Designing a minibinder against a Post-SET domain-containing protein

The target is a Post-SET domain-containing protein from Gammaproteobacteria.

Target sequence: MKTQAMDKARTAVTECLYPFKTLRIEQGYPSSEHFKVVSTTNDMEGGVKARTAFGCRIRIAHVSGYAVGERRPHTLQLSPRIHLYDCWFCGLLRHSCNPNVFFDTTYLELWTVQPIAAGAWLTLDYASTEDVLFRQFACQCGELNCRGWITGSQEPLNAEGQAFMAQWRMRKRP

Starting binder sequence: GLSEEERERIFRLIVLQLLEEFVRERAREIREEDPDIDEEEAIRRVEQGMTREDSREIIERAQRILRKL

Predicted starting complex, target first:
């Protein structure tokens, strides 16, 4: 089985994270030297880690993928009807209500909005691109400004979210 | 409506998608005829053998897809 070996090669050898031959690291596409894709049997524990530290407000990668006409896992919304399917890099990022990166959908670039330490997860606020999420979920980012339940920017809480937020608002105080 | 800049970037993504599909399908065909050729070598052969006509067809197809979006 070659899957595990390919994952290790991607993290141990300097290569572009995208499998597309026309996308090269010197053009700004993400390098295995700078980023590590972490896959686990538990989807909630995977994502992309920085291998190196990054400063604030820098472009750390160009982003690519397939243009598709509908939302699905690992898509990022580019316009009302067009989504970027990126199961290799940017579509794998974890959500945070206090993210350390921003995805510029106009230029297809990933920018830092906070300094990022080596070993840290790259995090994106999913509502910054998605008007409606593929699936709403309970947030586990742990940030002080955590919203509790995560939706796209243009949708109401679904039934599960309403129930969750009722419990969330009633959390005990010290 | 997409802005002109957004249309240009989406067009380039569609072209990339079609090119990737073209290369992988042709590489699959090579390996079906000769299973001893690994995927990387098959891909290299396809890329080296691409013609201007192949490129034109990909561009034309990408334009049609963009018009439907």
């Amino acid at each position: 089985m070659k899957t595990q070996a390919m994952d290790k090669a991607r993290t141990a050898v300097t290569e572009c994270l995208y499998p597309f031959k026309t996308l090269r690291i010197e053009q700004g596409y993400p390098s295995s030297e700078h980023f590590k894709v972490v896959s686990t049997t538990n989807d909630m524990e995977g994502g992309v880690k920085a291998r190196t530290a990054f400063g604030c407000r820098i472009r750390i990668a160009h982003v690519s993928g397939y243009a598709v006409g509908e939302r699905r896992p690992h898509t990022l919304q580019l316009s009302p009807r067009i989504h970027l399917y990126d199961c290799w890099f940017c579509g794998l990022l974890r959500h945070s209500c206090n993210p350390n990166v921003f995805f510029d959908t106009t230029y297809l670039e990933l920018w830092t909005v906070q300094p990022i330490a080596a070993g840290a997860w790259l995090t994106l606020d999913y509502a910054s691109t998605e008007d409606v999420l593929f699936r709403q979920f309970a947030c586990q980012c742990g940030e002080l400004n955590c919203r509790g339940w995560i939706t796209g920017s243009q949708e109401p809480l679904n039934a599960e979210g309403q129930a969750f937020m009722a419990q969330w608002r009633m959390r005990k105080r010290p | 409506g997409l802005s002109e800049e957004e249309r240009e970037r989406i067009f380039r993504l569609i072209v990339l998608q079609l090119l990737e599909e073209f290369v992988r399908e042709r590489a699959r065909e090579i390996r079906e005829e000769d299973p001893d050729i690994d995927e990387e070598e098959a891909i290299r052969r396809v890329e080296q053998g691409m013609t201007r006509e192949d490129s034109r067809e990909i561009i034309e197809r990408a334009q049609r897809i963009l018009r439907k979006l």

Every structure and binding outcome here comes from prediction, not from measurement.

The first round makes R24E, reversing a charge in the binder's first helix. The starting design has no reliable placement on the target, so R24 has no known partners. The swap comes out behind in the prediction. The variant's placement is just as uncertain, so contacts cannot explain the drop, and the starting design remains the baseline.

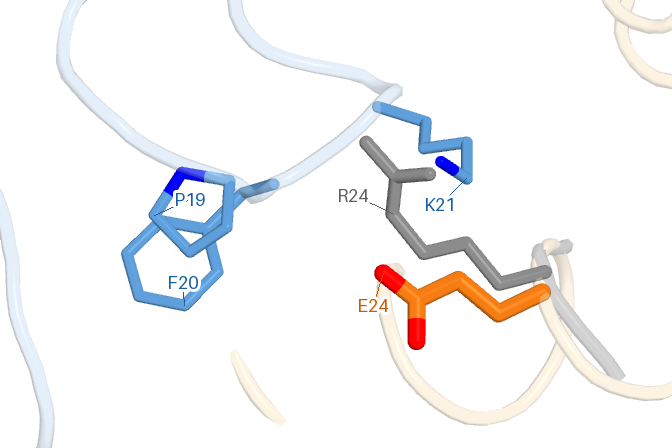
R24E near target P19, F20 and K21, with the old binder laid onto the new pose, the old side chain gray, the new one orange and target residues blue. The close-ups each come from a single predicted structure, whose polar contacts are dashed; some don't hold up in repeat predictions, and the text doesn't count them.

The next round tries L16E/R24E, both in the first helix, where neither old residue has a defined contact. Computed binding goes up sharply, and the pair becomes the baseline. The binder now settles into place: E16 lies against target L23 and hydrogen-bonds to target Y29 and S64, while E24 only grazes target K21. Since R24E alone did not help, L16E is the likely driver. Its carboxylate can accept hydrogen bonds from tyrosine and serine hydroxyls, which leucine cannot do.

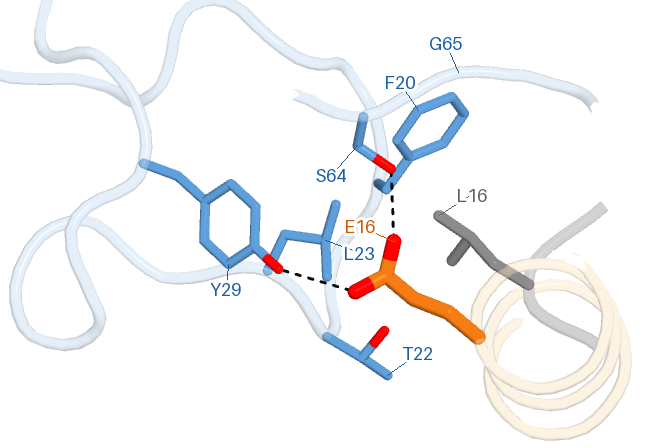
L16E with target F20, T22, L23, Y29, S64 and G65.

R9F changes a first-helix arginine that hydrogen-bonds to the backbone of target L78 and T105 and rests against target T105, T106 and L108. The swap is predicted to weaken binding greatly and is dropped. The binder no longer docks convincingly, probably because a phenyl ring offers hydrophobic surface but cannot donate hydrogen bonds to the target's backbone.

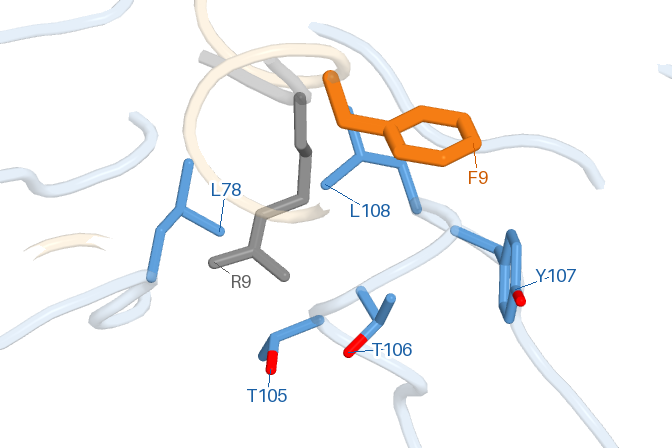
R9F with target L78, T105, T106, Y107 and L108.

E6L/L13Q alters two more first-helix positions. Binder E6 touches target S79, and binder L13 nestles among target A67, L84 and L108. The pair comes out far behind in the prediction and is discarded. Its placement is unreliable. Putting a polar amide into that hydrophobic patch is a plausible cause, though the effect of E6L cannot be separated out.

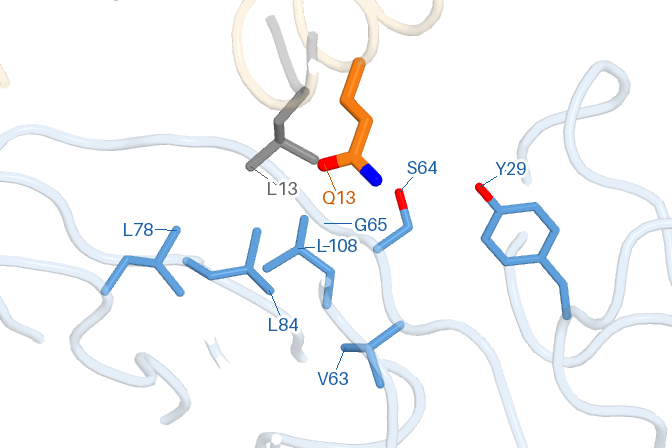
L13Q with target Y29, V63, S64, G65, L78, L84 and L108.

In the binder's second helix, I43V shortens a side chain that leans on target K21. The swap is predicted to be harmless but brings no gain, so the baseline keeps I43. Valine still reaches K21, suggesting that this contact does not need isoleucine's extra carbon.

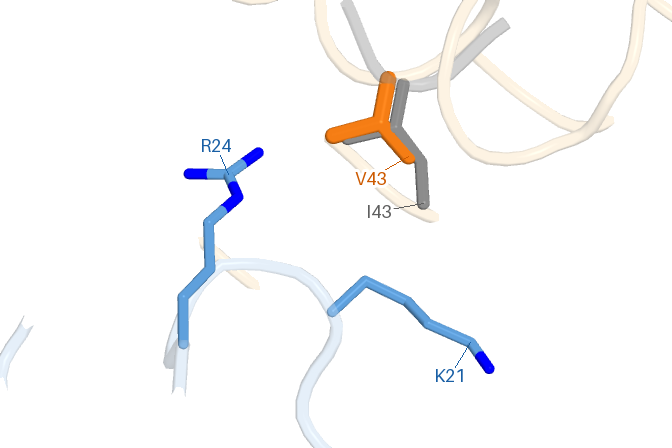
I43V with target K21 and R24.

E16L/E47F replaces two binder glutamates with hydrophobic residues. E16 contacts target L23, Y29 and S64, while E47, in the second helix, forms a salt bridge with target R24. Computed binding goes down steeply, and neither swap is kept. The model can no longer place the binder with confidence. Neither new side chain can hydrogen-bond or pair with a charge, so either swap could be responsible.

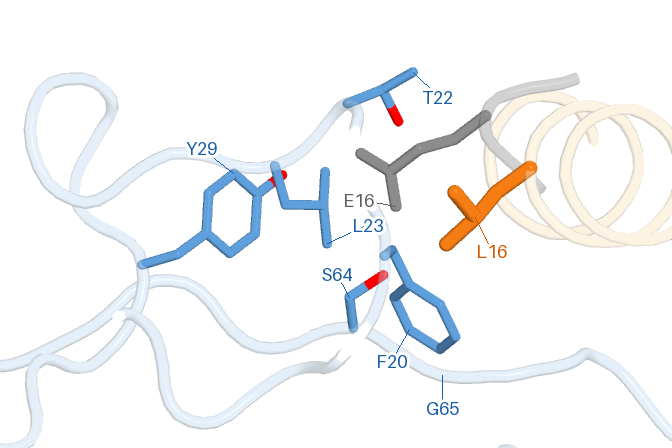
E16L with target F20, T22, L23, Y29, S64 and G65.

E16A changes only the binder glutamate that meets target L23, Y29 and S64. The prediction puts it far behind, and E16 stays. Alanine makes no consistent contact, and neighboring binder Q17 loses its hydrogen bond to the backbone of target G65. E16 therefore seems both to grip the target and to hold its neighbor in register.

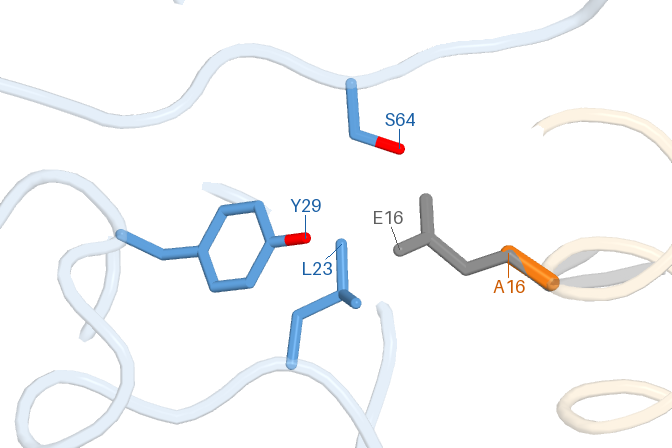
E16A with target L23, Y29 and S64.

R9Q/L69K pairs a first-helix swap with one at the binder's C-terminus. R9 bonds to the backbone of target L78 and T105, and L69 lies against target A67 and I82. Together they are predicted to be very harmful and are set aside. No dependable binding mode remains. Glutamine may be too short to replace arginine, and lysine brings charge to a hydrophobic surface, but the blame cannot be divided.

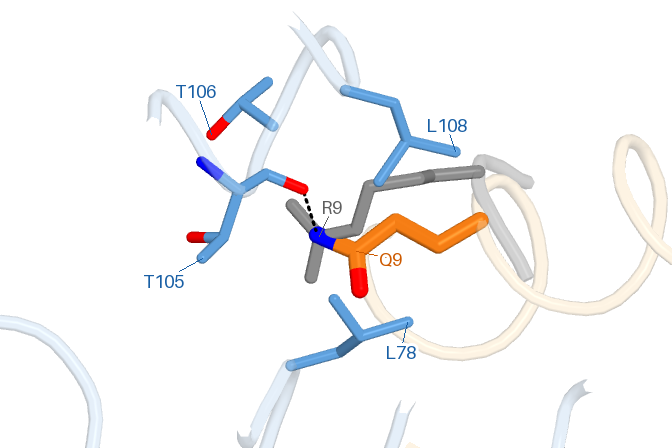
R9Q with target L78, T105, T106 and L108.

E16Q keeps the shape of the binder side chain that touches target L23 and bonds to Y29 and S64, but removes its charge. Computed binding goes down, though less than with alanine, and the baseline holds. Glutamine retains the L23 contact and the S64 hydrogen bond but loses the bond to Y29. The likely lesson is that length and polarity do part of the job, while engaging both hydroxyls takes a carboxylate.

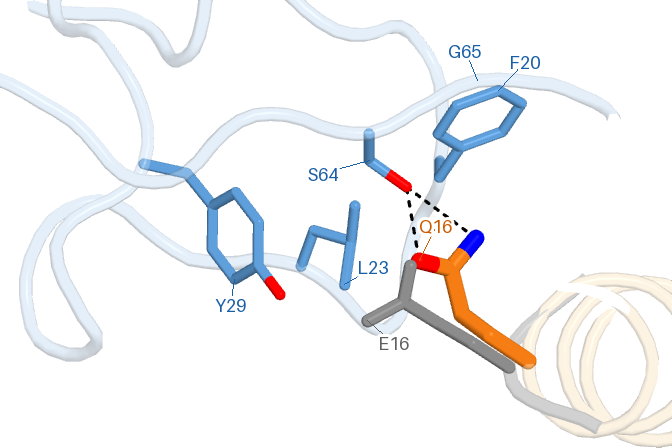
E16Q with target F20, L23, Y29, S64 and G65.

One position along the helix, Q17A trims a binder side chain that fits against target F20, G65 and Y66 and hydrogen-bonds to S64 and the G65 backbone. This is predicted to weaken binding severely, so it is not carried forward. The docking becomes uncertain, presumably because a methyl group can neither fill the site nor make its hydrogen bonds.

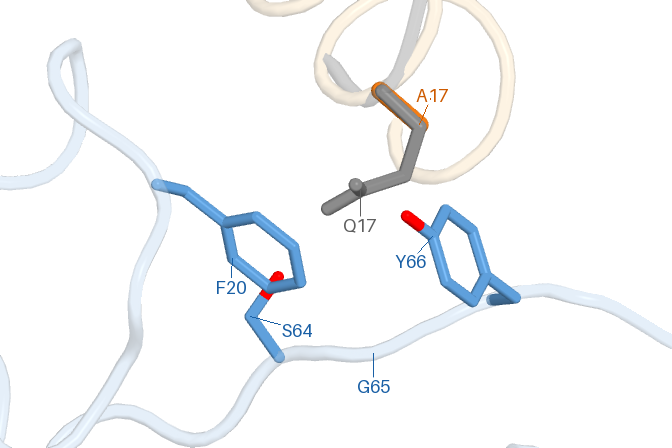
Q17A with target F20, S64, G65 and Y66, the variant laid onto the earlier design's pose.

E20S shrinks a first-helix glutamate that touches target F20 and K21 and hydrogen-bonds to target T22 and the backbone of K21 and T22. It comes out ahead in the prediction and joins the baseline. Serine sits against T22 and keeps a hydrogen bond to it, while binder E24 gains one to the K21 backbone. The smaller residue may let this target loop settle more comfortably against the helix.

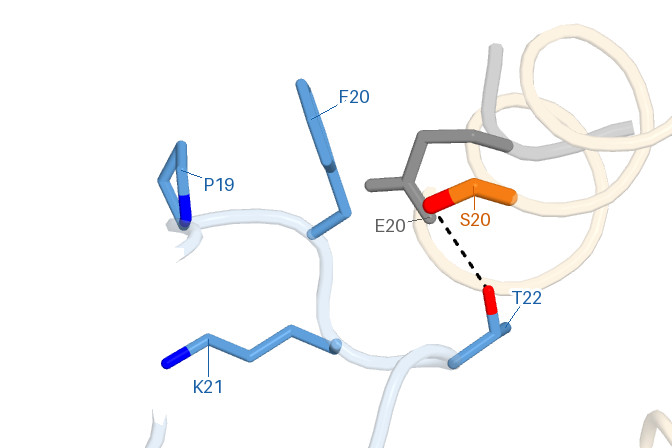
E20S with target P19, F20, K21 and T22.

Q17R lengthens and adds charge to the binder residue that contacts target F20, S64, G65 and Y66. The swap is predicted to strengthen binding and is adopted. Arginine keeps the same partners and hydrogen bonds, while binder S20 loses its snug fit against target T22. These contacts do not explain the gain, although arginine may cover the aromatic residues better or donate stronger hydrogen bonds.

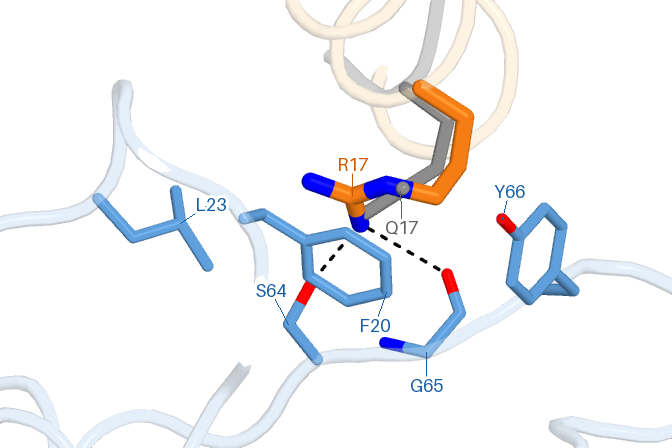
Q17R with target F20, L23, S64, G65 and Y66.

L69Y enlarges the binder's C-terminal leucine, which in this baseline touches target A67, V68 and I82. Computed binding falls a long way, and leucine stays. Tyrosine hydrogen-bonds to the A67 backbone and contacts target V68, G69 and I82, but no longer nestles against A67. The patch may suit a compact aliphatic side chain better than a bulky ring, even one that adds a hydrogen bond.

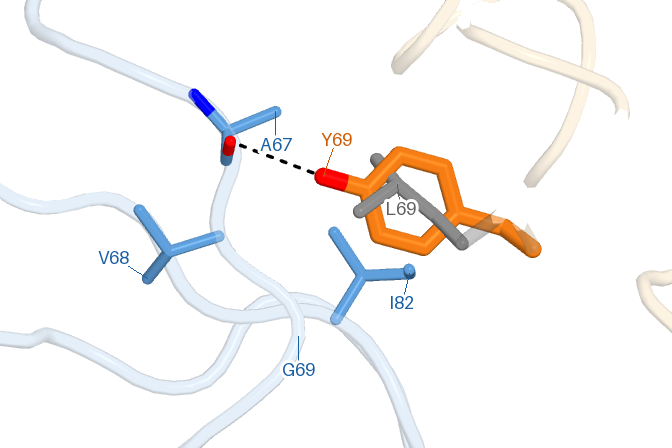
L69Y with target A67, V68, G69 and I82.

E47D shortens the second-helix glutamate that pairs with target R24. It is predicted to be strongly harmful and is rejected. Aspartate holds no lasting contact, and the changes spread: binder E6 leaves target S79, binder S20 loses its bond to target T22, and binder R9 trades the backbone of target L78 for that of T106. The shorter acid probably cannot reach R24, allowing the whole binder to shift.

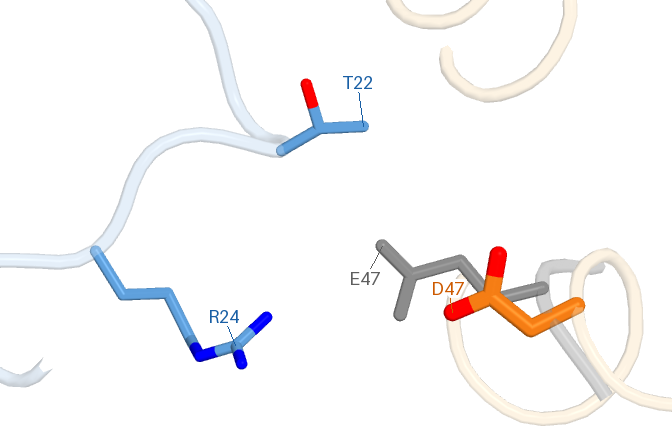
E47D with target T22 and R24.

L19V/D36G changes a first-helix leucine and a loop aspartate in the binder, neither in regular contact with the target. The pair is predicted to be helpful and becomes the baseline. The new residues also stay clear of the target, but binder E40 gains a salt bridge to target R24, and binder R44 gains one to target E26 while also approaching the like-charged R24. The swaps may subtly reposition the second helix, though neither can be credited alone.

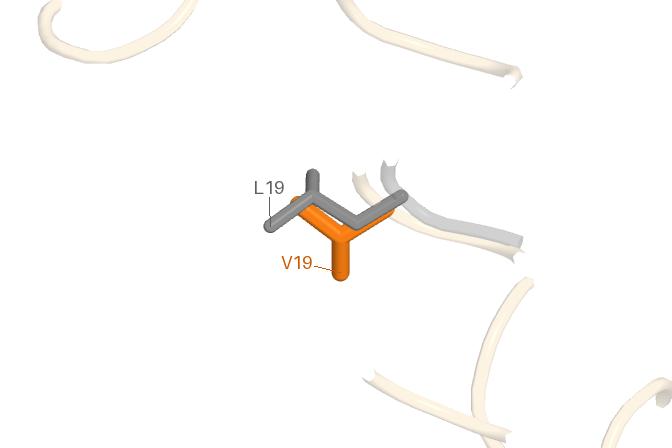
L19V, with no target residue close enough to be drawn.

The best design overall carries L16E/Q17R/L19V/E20S/R24E/D36G. It has a confidently modelled interface and comes out far ahead of the start in the prediction.

Final binder sequence: GLSEEERERIFRLIVERLVSEFVEERAREIREEDPGIDEEEAIRRVEQGMTREDSREIIERAQRILRKL

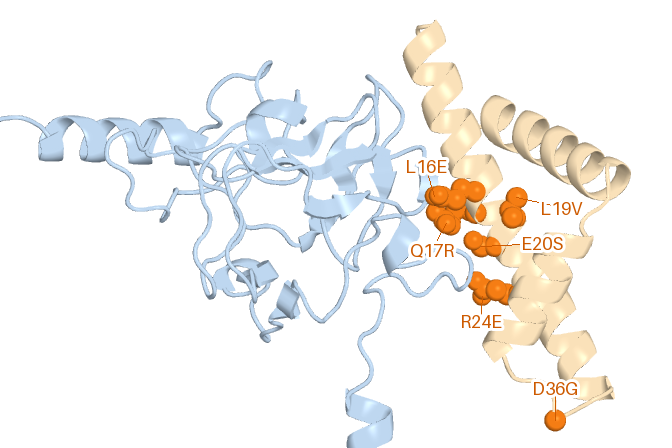
The final complex, with the target pale blue, the binder pale orange and side chains that differ from the start as orange spheres.

The predictions favor a first helix with well-matched polar anchors. Binder position 16 wants glutamate for target Y29 and S64. Position 17 wants a long hydrogen-bond donor, with arginine the best tried, for target F20, S64, G65 and Y66. Position 9 favors arginine for the backbone of target L78 and T105, and position 20 does better with a small serine beside target T22.

Around these anchors, the modelled interface uses aliphatic residues: binder L13 against target A67 and L84, and binder L69 against target V68 and I82. The second helix supplies acids, with E39 meeting target K21, and E40 and especially the full-length E47 meeting target R24. Position 43 accepts isoleucine or valine.

The predictions disfavor alanine at binder position 16 or 17, loss of the charge at 16, phenylalanine at 9, a shorter acid at 47 and tyrosine at 69. Glutamine at 13 and lysine at 69 also look unfavorable, though each was tried only alongside another swap.